Engineer: What surface does this 68-residue minibinder cover on its target, a DUF1801 domain-containing protein from Agrococcus?

The target sequence is MADLDAVAARLTALLDRYRPELVDGAIHGVPAWVWPGATGHDYFAALKRNRADVGVYLIIMDRYPDDLALASPPLQARRTGRATLSFRALDDELERELAGLLDRLLVRYRAEHGG

The starting binder is MLVTRDDLIRYLERAAREEGIGISRDAIVTFVFIYFHENSDGDDPELDLSPADQRRAFERLLRRYREQ

Predicted complex (target, then binder):
């Protein structure tokens, strides 16, 4: 069994890099990183620790699928759907690739909010 | 019956439209992906959901959407 608490902590730290530009929010009760003053259920990323993995929910990835296509095969293999990445473990290379993906997607999200 | 994520998304979009409820596509898509994560053993591409199951998923979506 992977140490999912450690995986979740590393992913949280990765997303917290965008503070204070992004602030705390939620989507369907799942903690999320959102644009300040976001309305409705607008979010950039949400993170949920499940029994068998840690899920990263990225609706922006569904809108800009080409950004994931630029990532390494190991990161692409973490996708479980158009808007979901699943992590049971996280090594430094995978984390670096994810950081790059998140940076690219944030450019999209920022642009959607006039940034 | 066997239901994909896209099948459930379409169902929930239709159900919301029929009830006149303005739920964004992003909220519905995110809900469905969370739903499959919670109800899938090993992240299956399909779930065996009866019409009643799909209706209960819609009711859950409405509860969570309104809590925000």
């Amino acid at each position: 069994m992977a140490d999912l608490d450690a995986v979740a902590a590393r992913l949280t730290a990765l997303l917290d890099r965008y503070r204070p530009e992004l602030v705390d929010g939620a989507i369907h009760g799942v903690p999320a990183w959102v644009w300040p003053g976001a309305t409705g259920h607008d979010y950039f990323a949400a993170l949920k620790r499940n029994r068998a993995d840690v899920g990263v929910y990225l609706i922006i990835m569904d809108r800009y699928p080409d950004d994931l296509a630029l990532a390494s095969p190991p990161l692409q293999a973490r996708r479980t759907g158009r808007a979901t990445l699943s992590f049971r473990a996280l090594d430094d290379e995978l984390e670096r690739e994810l950081a790059g993906l998140l940076d690219r997607l944030l450019v999209r999200y920022r642009a959607e909010h006039g940034g | 019956m066997l239901v994909t994520r896209d099948d459930l998304i379409r169902y929930l979009e239709r159900a919301a439209r029929e009830e006149g409820i303005g739920i964004s596509r992003d909220a519905i898509v995110t809900f469905v992906f969370i739903y499959f994560h919670e109800n899938s053993d090993g992240d299956d591409p399909e779930l065996d959901l009866s019409p009643a199951d799909q209706r209960r998923a819609f009711e859950r979506l409405l509860r969570r959407y309104r809590e925000q």

Analyst: It covers several strands and their neighboring loops, mainly with its second helix. The target offers rings at H28, H41, Y43 and Y57, hydrophobic side chains at I27 and I59, and positive charges at K48, R63 and R82. All structures and outcomes here are computed, and none is confirmed by experiment. Each step is compared with the baseline, meaning the best design so far.

Engineer: Would A27->T/I34->L disrupt binding to the target?

Analyst: Yes, predicted binding is disrupted. In the baseline, binder A27 lies against target H41 and makes a backbone hydrogen bond to target H28, while binder I34 rests on target K48 and Y57. The variant has no reliable placement, and neither change can be singled out.

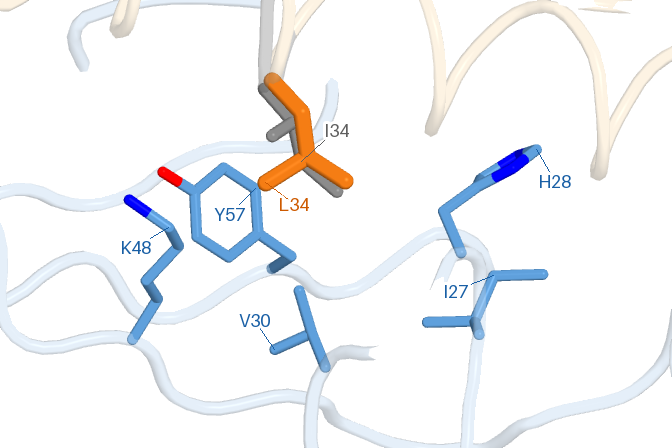
Binder I34->L, with the old side chain gray, the new one orange, and target I27, H28, V30, K48 and Y57 blue. Here and below, any dashes link polar atoms that lie close in one sampled model; a bond that most other predictions lack is treated as absent in the text.

Engineer: Which direction does binding move with A27->N?

Analyst: Downward, in the prediction. The new contacts are uncertain, but alanine sits close to target H28 and H41, so a larger, polar side chain may be hard to accommodate.

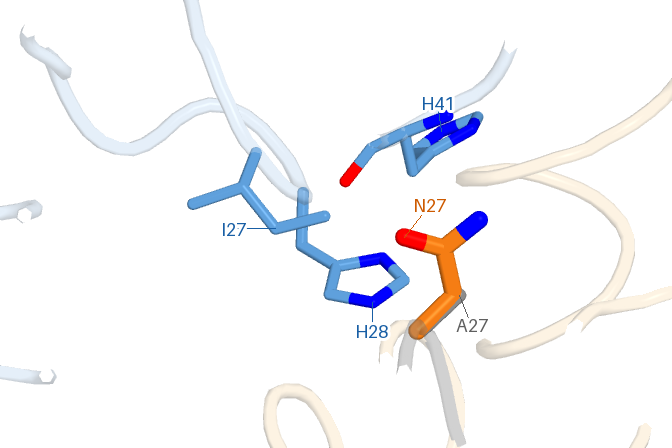
Binder A27->N, overlaid on the baseline pose, beside target I27, H28 and H41.

Engineer: Say we put I34->P into the binder. Gain, loss, or no real change?

Analyst: A predicted loss, with no dependable pose. Proline lacks the backbone NH that a helix needs, so it probably distorts the main binding helix as well as removing isoleucine's packing against target K48 and Y57.

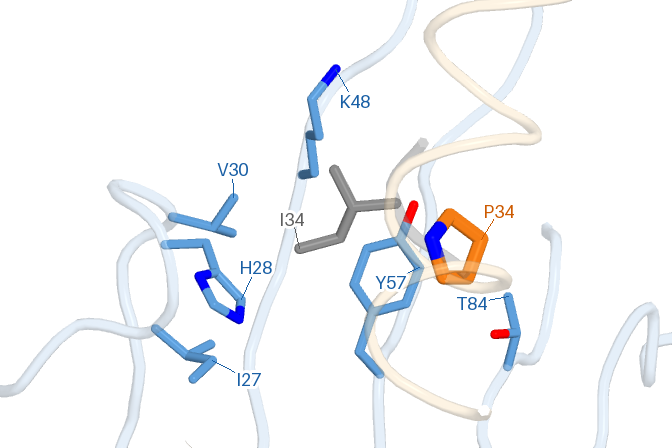
Binder I34->P among target I27, H28, V30, K48, Y57 and T84.

Engineer: Say whether D6->E/A27->H raises binding.

Analyst: It doesn't; it lowers predicted binding. Binder D6, in the first helix, forms a salt bridge with target R82. Glutamate keeps that charge, whereas histidine adds bulk at binder position 27. Crowding there is plausible, but the pose is uncertain and the changes come together.

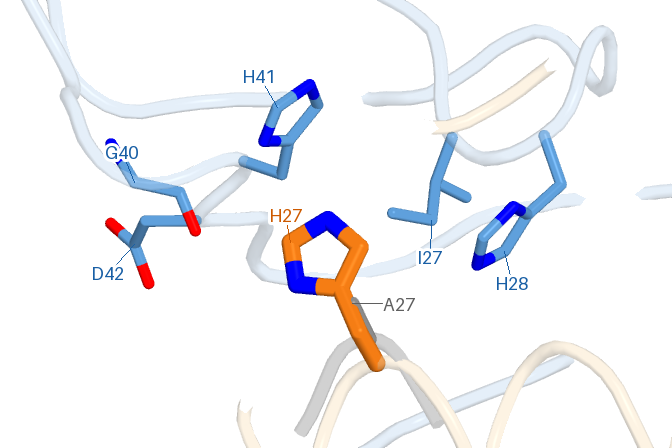
Binder A27->H near target I27, H28, G40, H41 and D42.

Engineer: Tell me if D6->K compromises binding.

Analyst: Yes, modelled binding is severely compromised. The acidic partner of target R82 becomes a positive charge. Repulsion is a reasonable inference, though there is no trustworthy pose to confirm it.

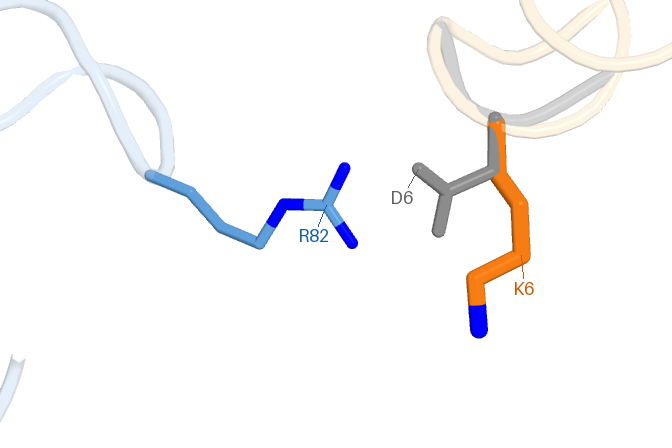
Binder D6->K, overlaid on the baseline pose, with target R82.

Engineer: Would D6->T disrupt binding?

Analyst: No, predicted binding looks undisturbed, and the baseline keeps D6. Threonine gives up the salt bridge to target R82 and makes no lasting contact. The bridge therefore seems dispensable, which suggests that lysine's cost comes mostly from introducing a positive side chain.

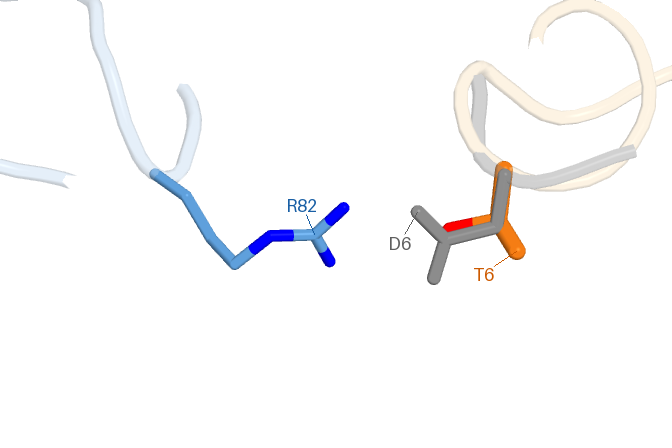
Binder D6->T with target R82.

Engineer: Which way does binding move with H37->N/Y65->Q?

Analyst: Downward, as computed. Binder H37, on the second helix, hydrogen bonds to target N50, D53 and Y57, and binder Y65, on the third, leans on target H41. Amides may not reproduce the reach and packing of these rings, but the variant cannot be placed with confidence, and either change could be responsible.

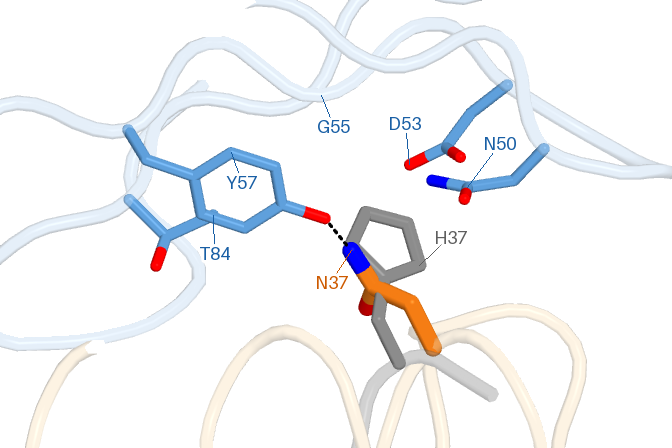
Binder H37->N near target N50, D53, G55, Y57 and T84.

Engineer: Suppose we make I34->R/Q68->Y. Gain, loss, or no real change?

Analyst: A large predicted loss, with the pose unresolved. Arginine would bring a positive charge to where isoleucine meets target K48. At the binder's tip, tyrosine may forfeit Q68's hydrogen bonds to target H41 and the backbone of target A26. Their separate effects are unknown.

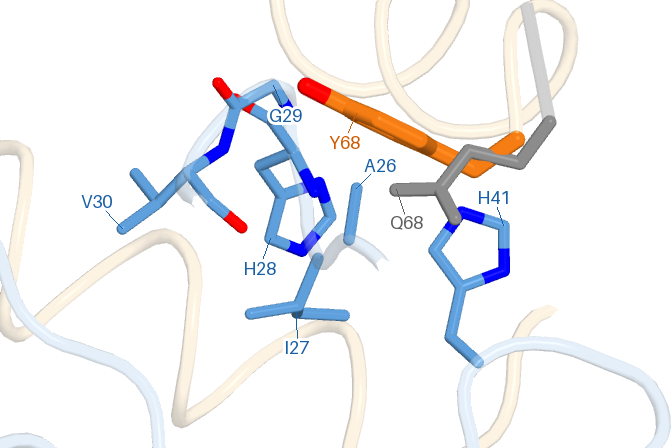
Binder Q68->Y, overlaid on the baseline pose, with target A26 through V30 and H41.

Engineer: Say whether F33->D/D43->G raises binding.

Analyst: It does, by a large predicted margin, and both changes enter the baseline. On the second helix, binder F33 lies against target Y57 and G81 through T84. Aspartate keeps much of that contact and adds hydrogen bonds to the backbone of target R82, A83 and T84, plus the T84 side chain. Backbone NH groups can cradle a carboxylate, which probably suits this site better than a nonpolar ring.

In the binder's loop, glycine gives up D43's contact with target T80. Elsewhere, binder R5 gains a hydrogen bond to that residue's backbone, and binder V29 meets target R82. The aspartate's bonds are an attractive explanation, but the gain belongs to the pair.

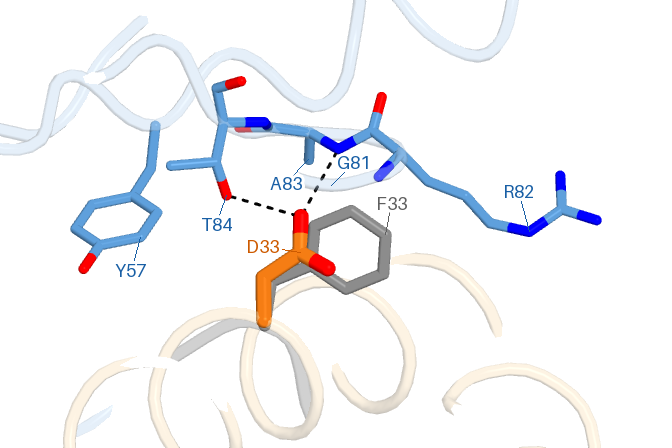
Binder F33->D with target Y57, G81, R82, A83 and T84.

Engineer: Tell me if D44->E compromises binding.

Analyst: It doesn't; it strengthens predicted binding, so E44 is carried forward. Neither acid at this binder loop position holds a steady contact with the target, and the contacts don't explain the gain.

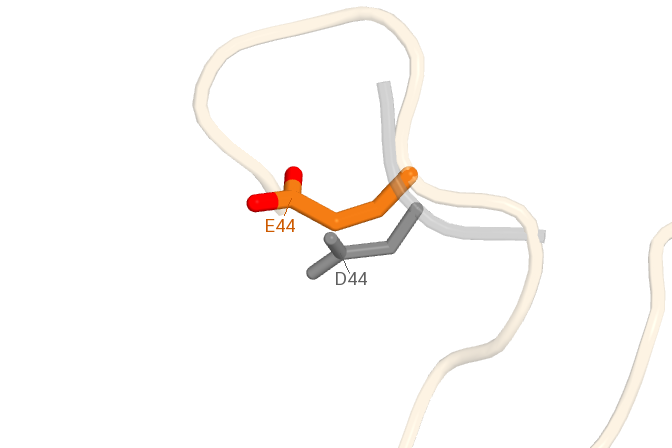
Binder D44->E, with no target residue close enough to draw.

Engineer: Would E38->K/L61->F disrupt binding?

Analyst: Yes, modelled binding weakens. On the second helix, binder E38 only grazes target K48, while lysine lies against target T80. On the third, phenylalanine makes fuller contact with target H28 than leucine does. Other contacts shift too: binder Y35 gains a hydrogen bond to the backbone of target H28, binder I34 trades target H28 for V30 and K48, and binder H37 loses its packing on target N50. The rearrangement may cost more than the new contacts return.

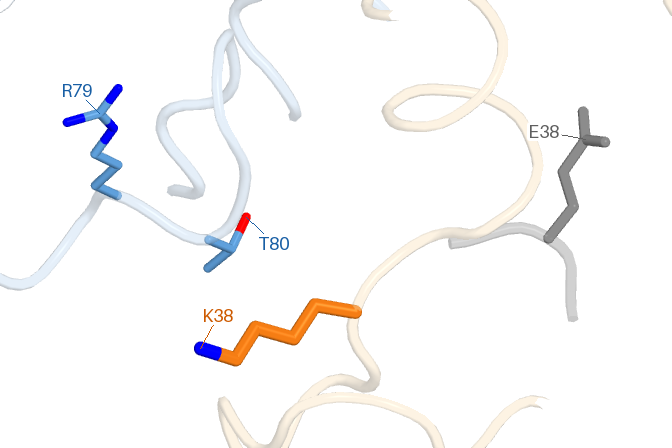
Binder E38->K near target R79 and T80, with the old binder overlaid on the new pose.

Engineer: Which direction does binding move with V29->D?

Analyst: Downward, by prediction. Binder V29, on the second helix, nestles against target I59 and R82. Aspartate forms a salt bridge with that arginine but loses the hydrophobic packing and sits near the negative charge of target D62. Those costs apparently outweigh the bridge.

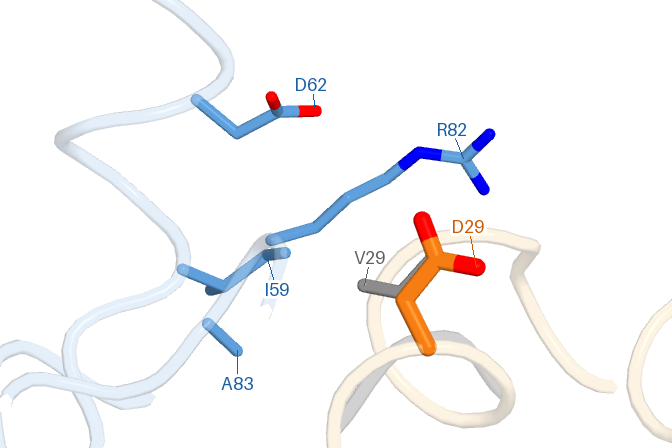
Binder V29->D among target I59, D62, R82 and A83.

Engineer: Say we introduce T30->Q. Gain, loss, or no real change?

Analyst: A large computed loss. Binder T30, midway along the second helix, fits against target I27, H28 and Y43 and hydrogen bonds to that tyrosine. Glutamine keeps all of this and also reaches target Y57, while binder D33 loses its own contact with that ring. The longer side chain may intrude on the aspartate's site.

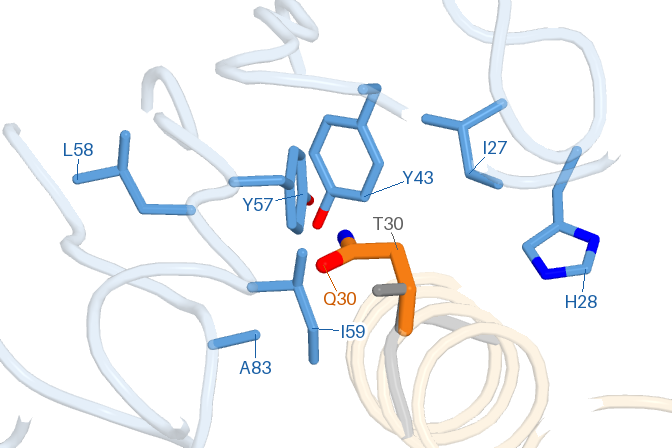
Binder T30->Q with target I27, H28, Y43, Y57, L58, I59 and A83.

Engineer: Say whether R60->E raises binding.

Analyst: It does in the prediction, and E60 joins the baseline. This third-helix position has no stable target contact before or after. An effect on overall charge or on the helix is conceivable, but the contacts offer no explanation.

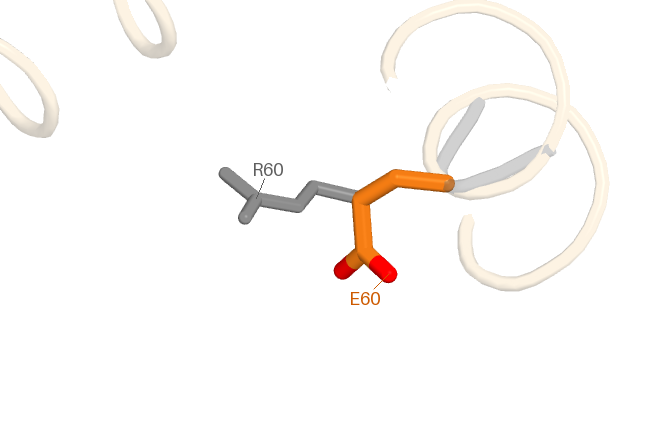
Binder R60->E, with no target residue near enough to show.

Engineer: Tell me if V29->I compromises binding.

Analyst: No, predicted binding is intact and about level, so V29 stays. Isoleucine touches target I59 and R82 just as valine does, suggesting room for a slightly larger hydrophobic group. Binder H37 gains a hydrogen bond to target N50, without evident benefit.

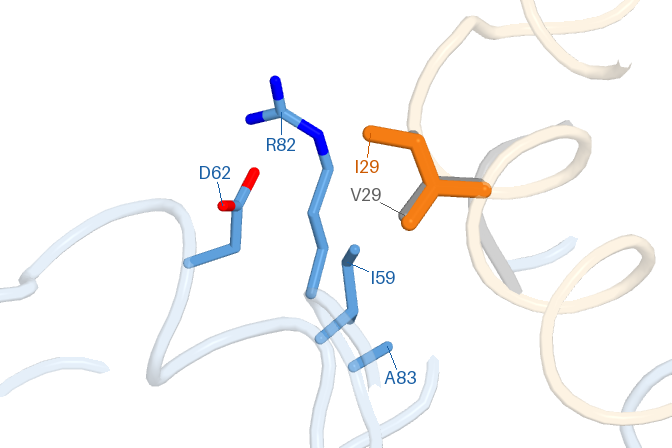
Binder V29->I among target I59, D62, R82 and A83.

Engineer: Would A27->L/H37->W disrupt binding?

Analyst: Yes, binding is expected to suffer. Leucine keeps alanine's backbone hydrogen bond to target H28 and adds packing against target I27 and H41, so a larger residue can fit, though binder Q68 loses its bond to the backbone of target G40. Tryptophan touches target N50 and D53 but lacks histidine's hydrogen bonds to target D53 and Y57. The missing polar contacts may explain the drop, but neither change is isolated.

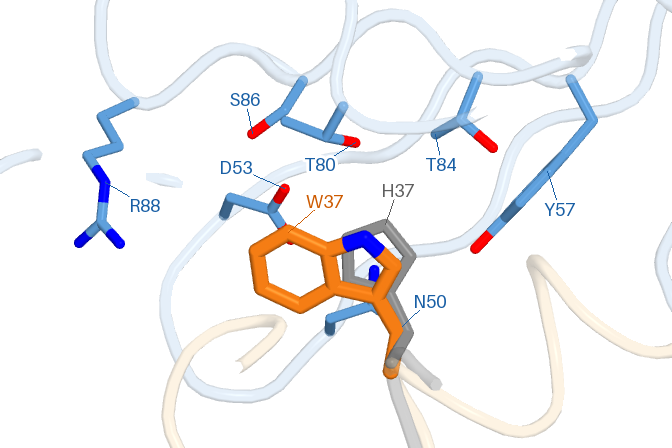
Binder H37->W near target N50, D53, Y57, T80, T84, S86 and R88.

Engineer: Which way does binding move with L61->K/R64->K?

Analyst: Sharply downward, as modelled. On the third helix, binder R64 rests against target H28 and binder L61 brushes it, whereas neither lysine holds a target contact. Binder Q68 also loses its grip on target A26, I27 and H28. New contacts from binder I23 to target H41 and binder Y65 to target H28 apparently cannot make up for a loosened tail.

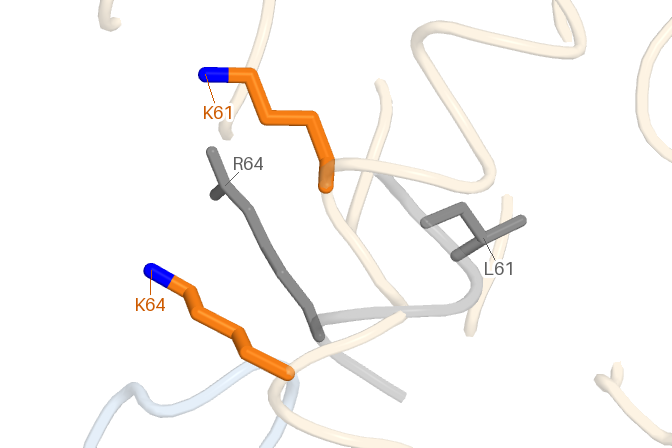
Binder L61->K/R64->K, with the old binder overlaid on the new pose and no target residue close enough to draw.

Engineer: Which design comes out best overall?

Analyst: The one carrying F33->D/D43->G/D44->E/R60->E. It is predicted to bind far better than the start, with a confidently modelled interface.

Its sequence is MLVTRDDLIRYLERAAREEGIGISRDAIVTFVDIYFHENSDGGEPELDLSPADQRRAFEELLRRYREQ

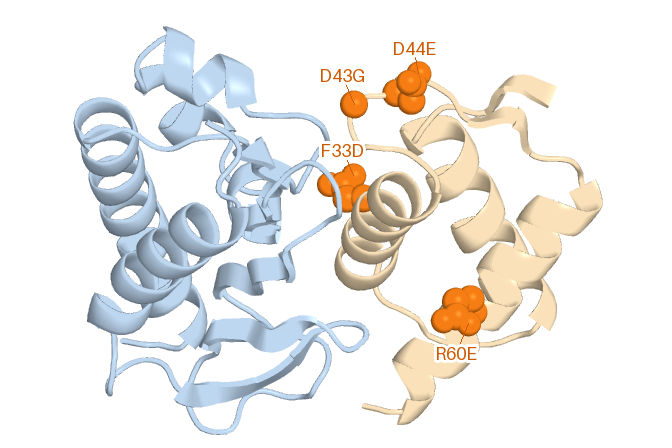
The final complex, with the target pale blue, the binder pale orange, and side chains that differ from the start as orange spheres.

Engineer: What does this target want from a binder?

Analyst: The predictions favor a helix that combines compact packing with well-placed hydrogen bonds. Binder D33, which arrives together with G43, offers a carboxylate to the target backbone from R82 to T84. Around it, the favored binder has valine or isoleucine at 29 against target I59, a short polar threonine at 30 against target Y43, hydrophobic isoleucine at 34 on target Y57, and histidine at 37 bonding to target D53 and Y57. No tested replacement improves on the small alanine at 27.

Binder R64, Y65 and Q68 cover the region around target H28 and H41, though the evidence for them, as for binder H37, comes from paired changes. Binder D26 pairs with target R63 and binder F31 lies on target H28, both untested. Glutamates at binder positions 44 and 60 are favored without steady contact.

On the binder, the predictions argue against lysine at 6, asparagine at 27, aspartate at 29, glutamine at 30, proline at 34, and paired lysines at 61 and 64. An added contact appears to help little when it brings like charges together or displaces a neighbor.